# Mutations in a minibinder against a phosphate-binding protein

A phenylalanine near the end of a helix marked the binding site on the target, the phosphate ABC transporter substrate-binding protein of Aquabacterium sp. Arginines, serines and threonines lay along the same helix. All complexes were predicted structures, and effects on binding were computed from their interfaces, not measured.

Target sequence: MIKNLQFKAMALTLAWATLVPDSQADVVVVASAKSDVSTLTQKQVTDLFLGKIRAFPNGNPAITAIIESGPLRDEFLSMVLDKTDSQARSTWSRLVFTGTGNAPKEVKDSTETKKLIAHNPNIVGVIDKSALDASVKVIFAP

Starting binder, 83 residues: SEEEERELLAMVEEIVRKLRAAGIKESFVKDFEDAVPEEDDRKEFKKDMREALARPDLSPEKKRLAREIIAILDRADEIAAAQ

Predicted starting complex, target first:
């Protein structure tokens, strides 16, 4: 009885550890495959999406796009930006008021994000890793 | 006091009407309303408004609104300090 309880407690501990979601994100940050934008650090991505900087390191203007809702958005906000949805929206609303930047363009899904990037190579977007194709290149992966 | 708190609420309601009339997004209005009761939030909001006022490209209408926001939050600080 007691040995079985201890073994079961160890198994529950392992099950707890394996039930903790893998912190690997399904999100990737992408730019046009035709652009010369290089890979970015997490700090650079965060600064772009929170409006602290408005240009890529090469000096080209950057326009941010984010998924408008759902678990991909929540994953990006929490894992990459370290913000709740409310905190992110507050940051963006002040940028708009002050004229210091724009809120990210909100986009329905990865397909529409890639279409937007194809139209304007200055756009940096957030898509599902599964939506990668030759039209975009990964500039940050968490 | 209750009288001072009613004065503050009236100031907040008036600026909210002005913000809406100016086409300012509701997310900003809510952000401002949420900042009023909290000391740390008032401090940070005022800091952002002062930084905006220092920018040459802020419209005159937004400059007036930013100054009014700061005044309201300063009044909230005064009321809180008297308690």

Initially, binder Ile24, Phe28, Met49, Lys62 and Ala66 surrounded target Phe97, while binder Asp31 and Asp48 formed salt bridges with target Arg94. Each mutant was made from the incumbent, the best binder so far, and compared with it.

(1) Asp41His was predicted to stabilize the complex and became the incumbent. The helix 3 aspartate had made no steady contact, and histidine only grazed target Ser90 and Arg94. The benefit may have come from a shifted pose, in which binder Lys25 met target Val96, binder Asp31 hydrogen-bonded to target Ser93, and binder Glu44 paired with target Arg94.

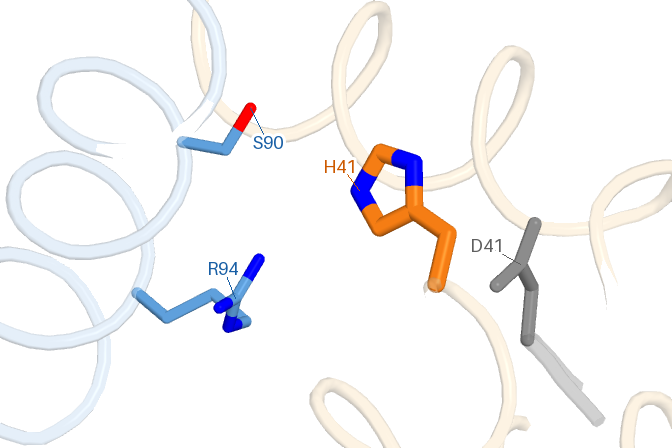
Asp41His near target Ser90 and Arg94, with the old side chain gray, the new one orange and target residues blue. The close-ups each come from a single predicted structure, whose polar contacts are dashed; the discussion ignores those that don't recur across predictions.

(2) Leu58Ala destabilized the predicted complex. The loop leucine had rested against target Thr98, which alanine was apparently too short to reach. Binder Lys25 also lost contact with target Val96.

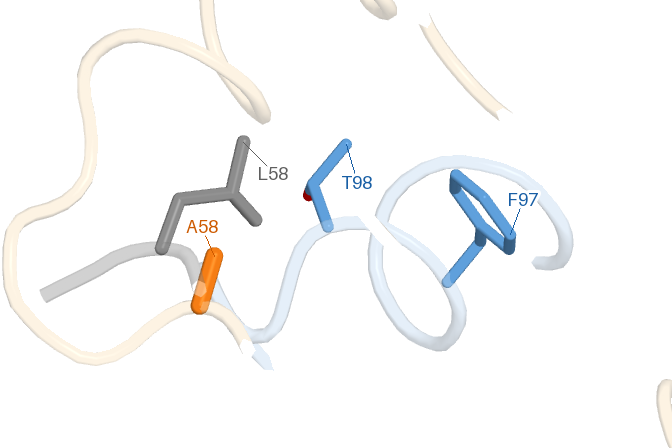
Leu58Ala beside target Phe97 and Thr98.

(3) Leu58Tyr was also predicted to be destabilizing. Tyrosine kept the Thr98 contact, lay against target Phe97 and hydrogen-bonded to its backbone. Binder Arg55 left target Thr100 for hydrogen bonds to the backbone of target Thr98 and Gly99. These added contacts did not explain the decline.

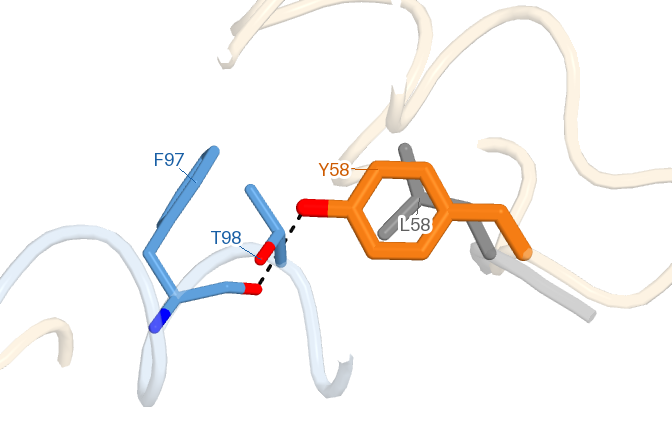
Leu58Tyr beside target Phe97 and Thr98, with the old binder laid onto the new pose.

(4) Glu38Arg + Lys63Arg lowered the predicted stability of the complex. Neither position, in a loop and helix 4 respectively, touched the target steadily before or after, so contacts offered no explanation.

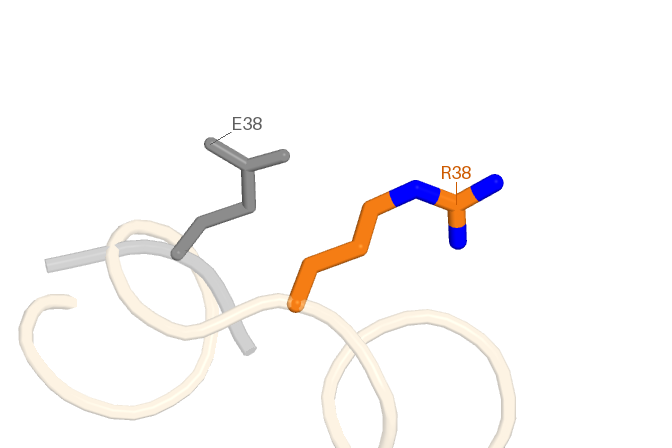
Glu38Arg, with no target residue close enough to be drawn.

(5) Glu38Arg + Arg55Asp was predicted to stabilize the complex greatly, and both mutations were carried forward. Loop residue 55, formerly against target Thr100, now only brushed Thr98 and Thr100, while Arg38 approached the like-charged target Arg89. In a shifted pose, binder Asp31 and Asp34 formed salt bridges with Arg89, and binder His41 met target Ser86. Binder Phe28 left target Arg94, and Asp31 left target Ser90. The new charge pairing plausibly outweighed these losses, but neither mutation was tested alone.

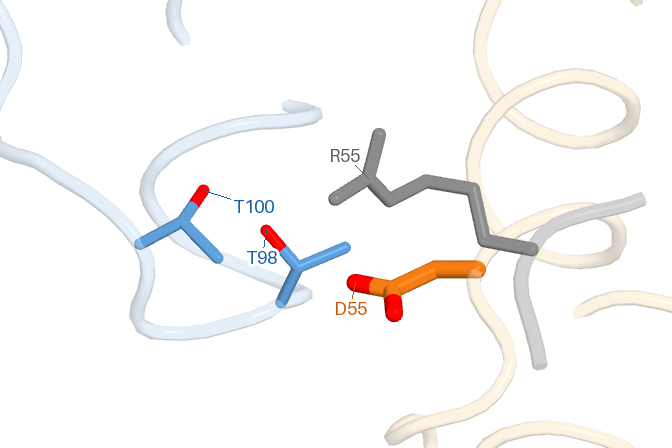
Arg55Asp near target Thr98 and Thr100, with the old binder laid onto the new pose.

(6) Lys25Met + Lys62Ile was predicted to destabilize the complex severely, leaving no reliable binding mode. Lys25 had touched target Val96, and Lys62 on helix 4 had lain along target Phe97 and hydrogen-bonded to its backbone. An isoleucine side chain cannot donate that bond, a possible cause that could not be separated from the change at 25.

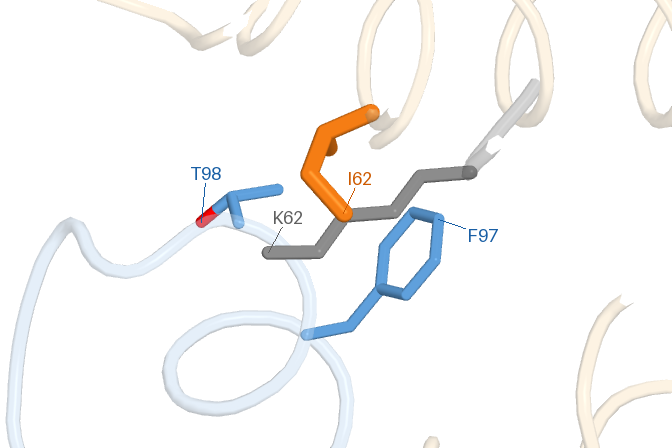
Lys62Ile beside target Phe97 and Thr98.

(7) With Asp31Tyr, the modelled complex became less stable. The ring on helix 2 contacted target Arg89, Trp92, Ser93 and Ala103, and the backbone of binder Phe45 gained a hydrogen bond to target Ser90. This apparently did not repay the loss of the aspartate's salt bridge to Arg89 and hydrogen bond to Ser93.

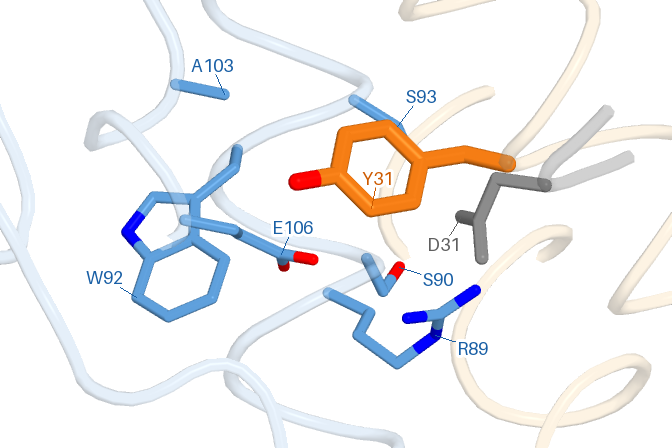
Asp31Tyr among target Arg89, Ser90, Trp92, Ser93, Ala103 and Glu106.

(8) Phe28Trp + His41Gly sharply destabilized the predicted complex, and the binder could not be placed with confidence. Phe28 had covered target Ser93 and Phe97, and His41 had met target Ser86 and Ser90. Tryptophan may have crowded the interface, or glycine may have removed packing and loosened helix 3.

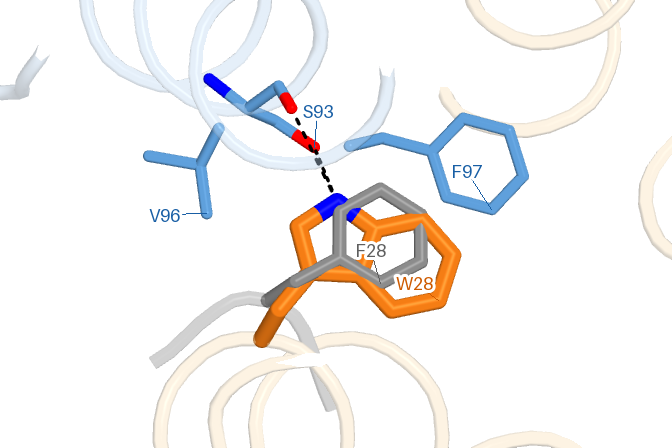
Phe28Trp beside target Ser93, Val96 and Phe97.

(9) Asp48Gln left predicted stability essentially unchanged and was not kept. The helix 3 aspartate had hydrogen-bonded to target Ser90 and formed a salt bridge with Arg94. Glutamine still touched both and hydrogen-bonded to target Thr91 and Arg94, so its longer reach perhaps offset the missing charge.

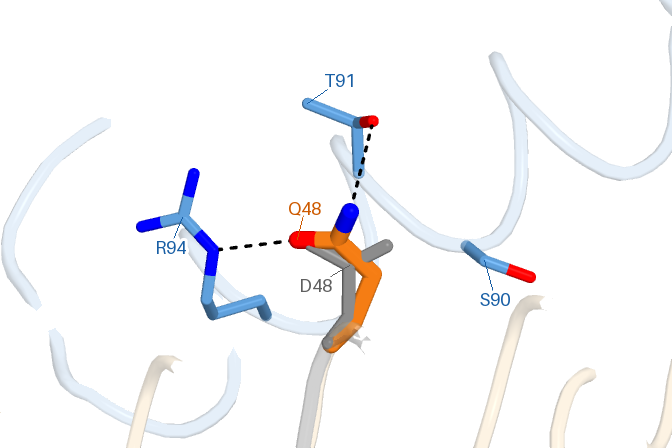
Asp48Gln near target Ser90, Thr91 and Arg94, with the old binder laid onto the new pose.

(10) Asp31Trp + Asp55Arg was predicted to be strongly destabilizing. Tryptophan contacted target Arg89, Trp92, Ser93 and Ala103 but gave up the aspartate's polar bonds, as tyrosine had. The restored Arg55 settled against target Thr98. Binder Lys25 gained a hydrogen bond to target Asn102, while binder Glu51 left target Arg94. This mutant alone could not apportion the loss.

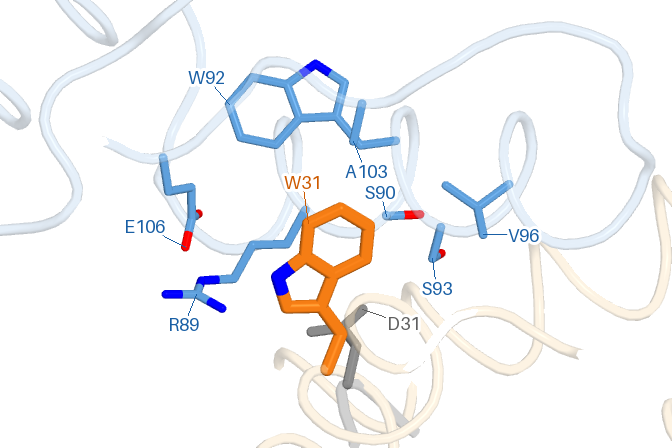
Asp31Trp among target Arg89, Ser90, Trp92, Ser93, Val96, Ala103 and Glu106.

(11) Met49Ala + Leu65Met caused a large predicted destabilization, with no dependable pose. Met49 on helix 3 and Leu65 on helix 4 had both bordered target Phe97. Shortening one and making the other more flexible probably disturbed the hydrophobic pocket around the ring.

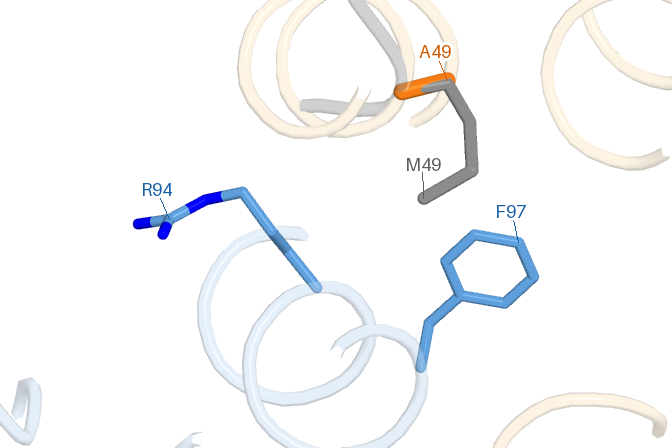
Met49Ala near target Arg94 and Phe97, with the mutant laid onto the earlier design's pose.

(12) Ala52Asn by itself was predicted to destabilize the complex greatly, and the binder's placement became uncertain. The alanine methyl on helix 3 had sat against target Phe97, where a larger, polar amide probably lacked both room and hydrogen-bond partners.

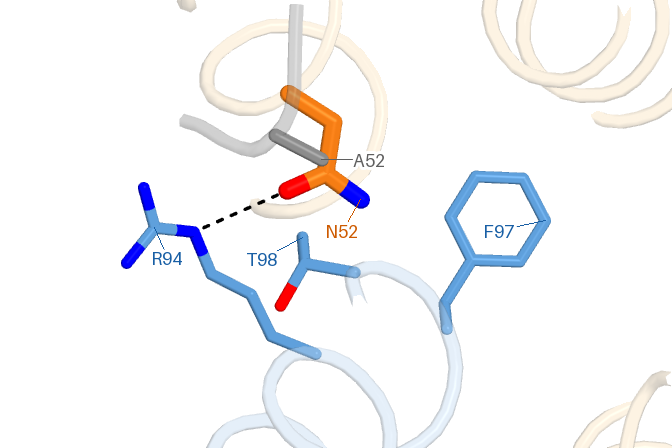
Ala52Asn beside target Arg94, Phe97 and Thr98.

(13) Asp31Trp alone markedly destabilized the modelled complex, so this mutation could have accounted for the decline in mutant 10. Ring contacts again replaced the bonds to target Arg89 and Ser93, and binder Lys30 now lay near the like-charged Arg89. Both aromatic replacements suggested that this position favored a carboxylate over a larger contact surface.

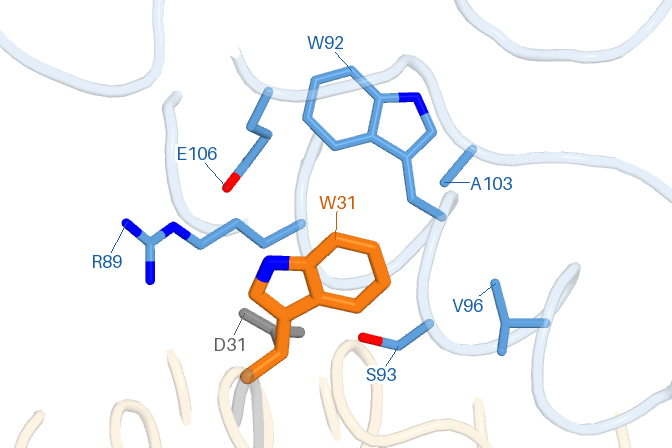
Asp31Trp near target Arg89, Trp92, Ser93, Val96, Ala103 and Glu106, with the old binder laid onto the new pose.

(14) For Phe28Ser + Leu58Phe, predicted stability fell steeply and no trustworthy pose emerged. Both original residues had flanked target Phe97, with Leu58 also touching Thr98. Serine removed a hydrophobic wall, while phenylalanine put a ring where tyrosine had already fared poorly. Either could have been responsible.

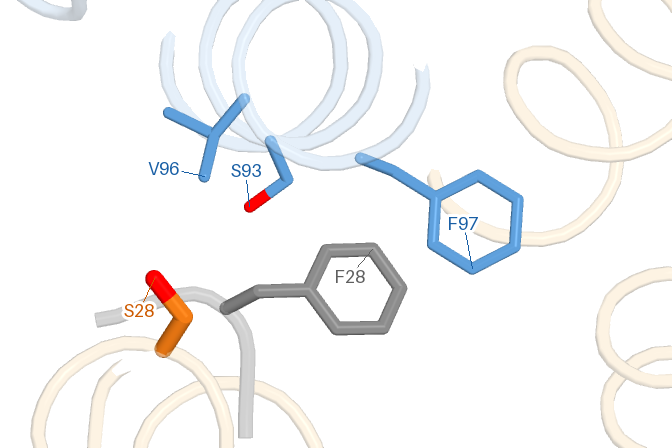
Phe28Ser near target Ser93, Val96 and Phe97, with the mutant laid onto the earlier design's pose.

(15) Lys25Asp + Asp48Ile was predicted to destabilize the complex substantially. Residue 25 still touched target Val96. Isoleucine lay against target Ser90, Ser93 and Arg94 but, unlike aspartate or glutamine, offered no polar bonds. Binder Asp34 and Arg38 also parted from target Arg89, and binder Glu44 from target Ser86. Lost polar pairing was a plausible cause, although the charge reversal at 25 may have contributed.

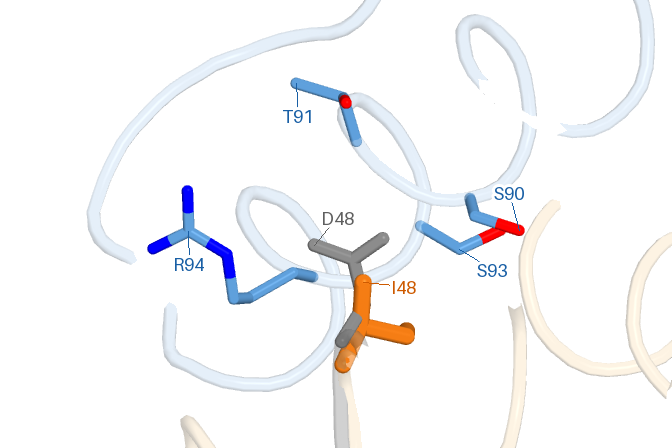
Asp48Ile beside target Ser90, Thr91, Ser93 and Arg94.

(16) Glu44Lys brought a severe predicted destabilization, and the pose was no longer well defined. The helix 3 glutamate had contacted target Ser86 and Gln87, with a backbone hydrogen bond to Ser90. A positive charge was probably unsuited to a surface bearing target Arg89 and Arg94.

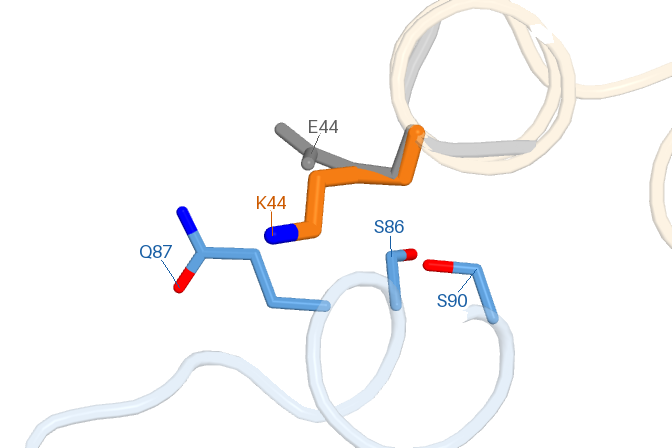
Glu44Lys near target Ser86, Gln87 and Ser90, with the mutant laid onto the earlier design's pose.

(17) Asp48Glu was predicted to stabilize the complex and became the incumbent. Its hydrogen bond moved from target Ser90 to Thr91, and the salt bridge with target Arg94 persisted, apparently combining glutamine's reach with aspartate's charge. Binder Asp31 gained packing against target Arg89 and the binder Phe45 backbone bonded to Ser90, although binder Glu51 lost its salt bridge to Arg94.

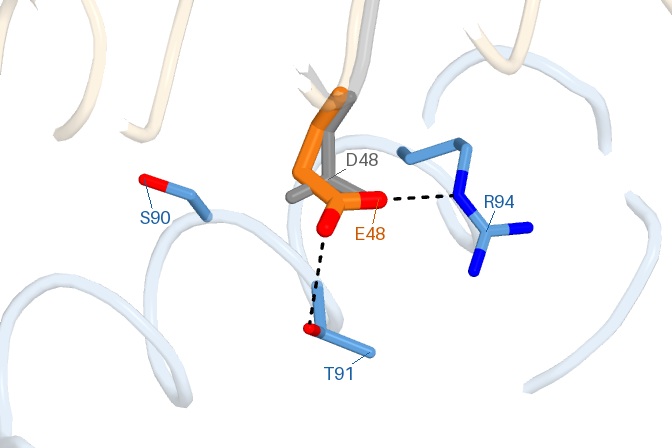
Asp48Glu beside target Ser90, Thr91 and Arg94.

(18) Phe28Tyr + Asp55Ser neither stabilized nor destabilized the predicted complex appreciably, and was not retained. Tyrosine preserved the packing against target Ser93 and Phe97, though binder Ala52 lost touch with Phe97. Serine gave up only a marginal contact with target Thr100, suggesting that aspartate was not essential at 55.

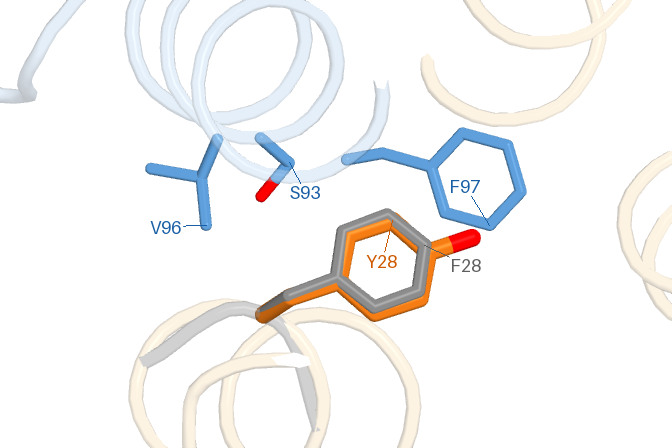
Phe28Tyr near target Ser93, Val96 and Phe97, with the old binder laid onto the new pose.

(19) Glu48Tyr + Glu51Asp was predicted to destabilize the complex heavily, with no credible pose. Tyrosine removed the carboxylate that had bonded to target Thr91 and Arg94, and aspartate shortened a neighbor that had leaned on Arg94. Both changes plausibly disrupted the fit around that arginine.

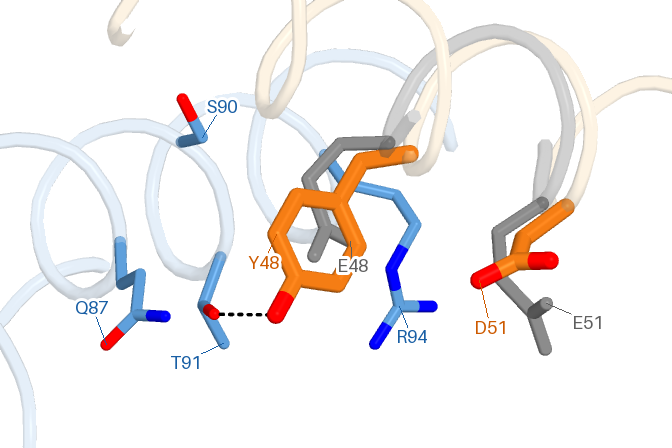
Glu48Tyr + Glu51Asp near target Gln87, Ser90, Thr91 and Arg94.

The best design was mutant 17, carrying Glu38Arg + Asp41His + Arg55Asp + Asp48Glu. Its interface was confidently modelled, and the complex was predicted to be far more stable than the starting one.

Final binder: SEEEERELLAMVEEIVRKLRAAGIKESFVKDFEDAVPREDHRKEFKKEMREALADPDLSPEKKRLAREIIAILDRADEIAAAQ

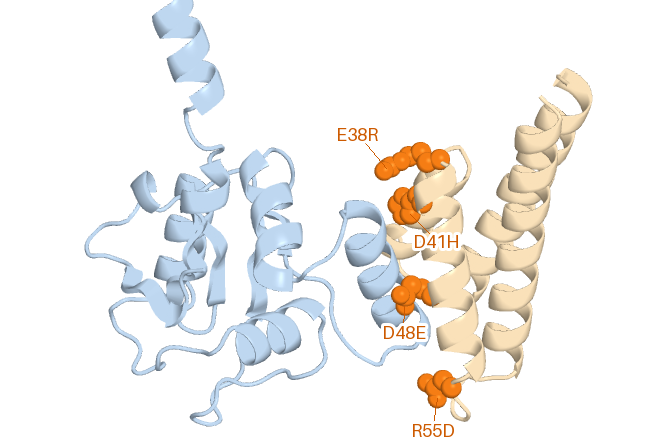
The final complex, with the target pale blue, the binder pale orange and side chains that differ from the start as orange spheres.

The predictions favored a close-fitting, largely hydrophobic pocket for target Phe97, built from binder Ile24, Phe28, Met49, Ala52, Leu58, Leu65 and Ala66, with Lys62 bonding to the target backbone. Alanine suited 52, leucine outperformed alanine and tyrosine at 58, and tyrosine appeared tolerable at 28. Along the target helix, they favored acidic binder residues: Asp31 and Asp34 for Arg89, Glu48 for Thr91 and Arg94, and Glu44 beside Ser86 and Gln87. Histidine was preferred to aspartate at 41. They argued against aromatic rings at 31, lysine at 44, a larger polar residue at 52 and, on evidence from paired mutations only, bulky nonpolar residues at 48 or a reshaping of the rest of the Phe97 pocket.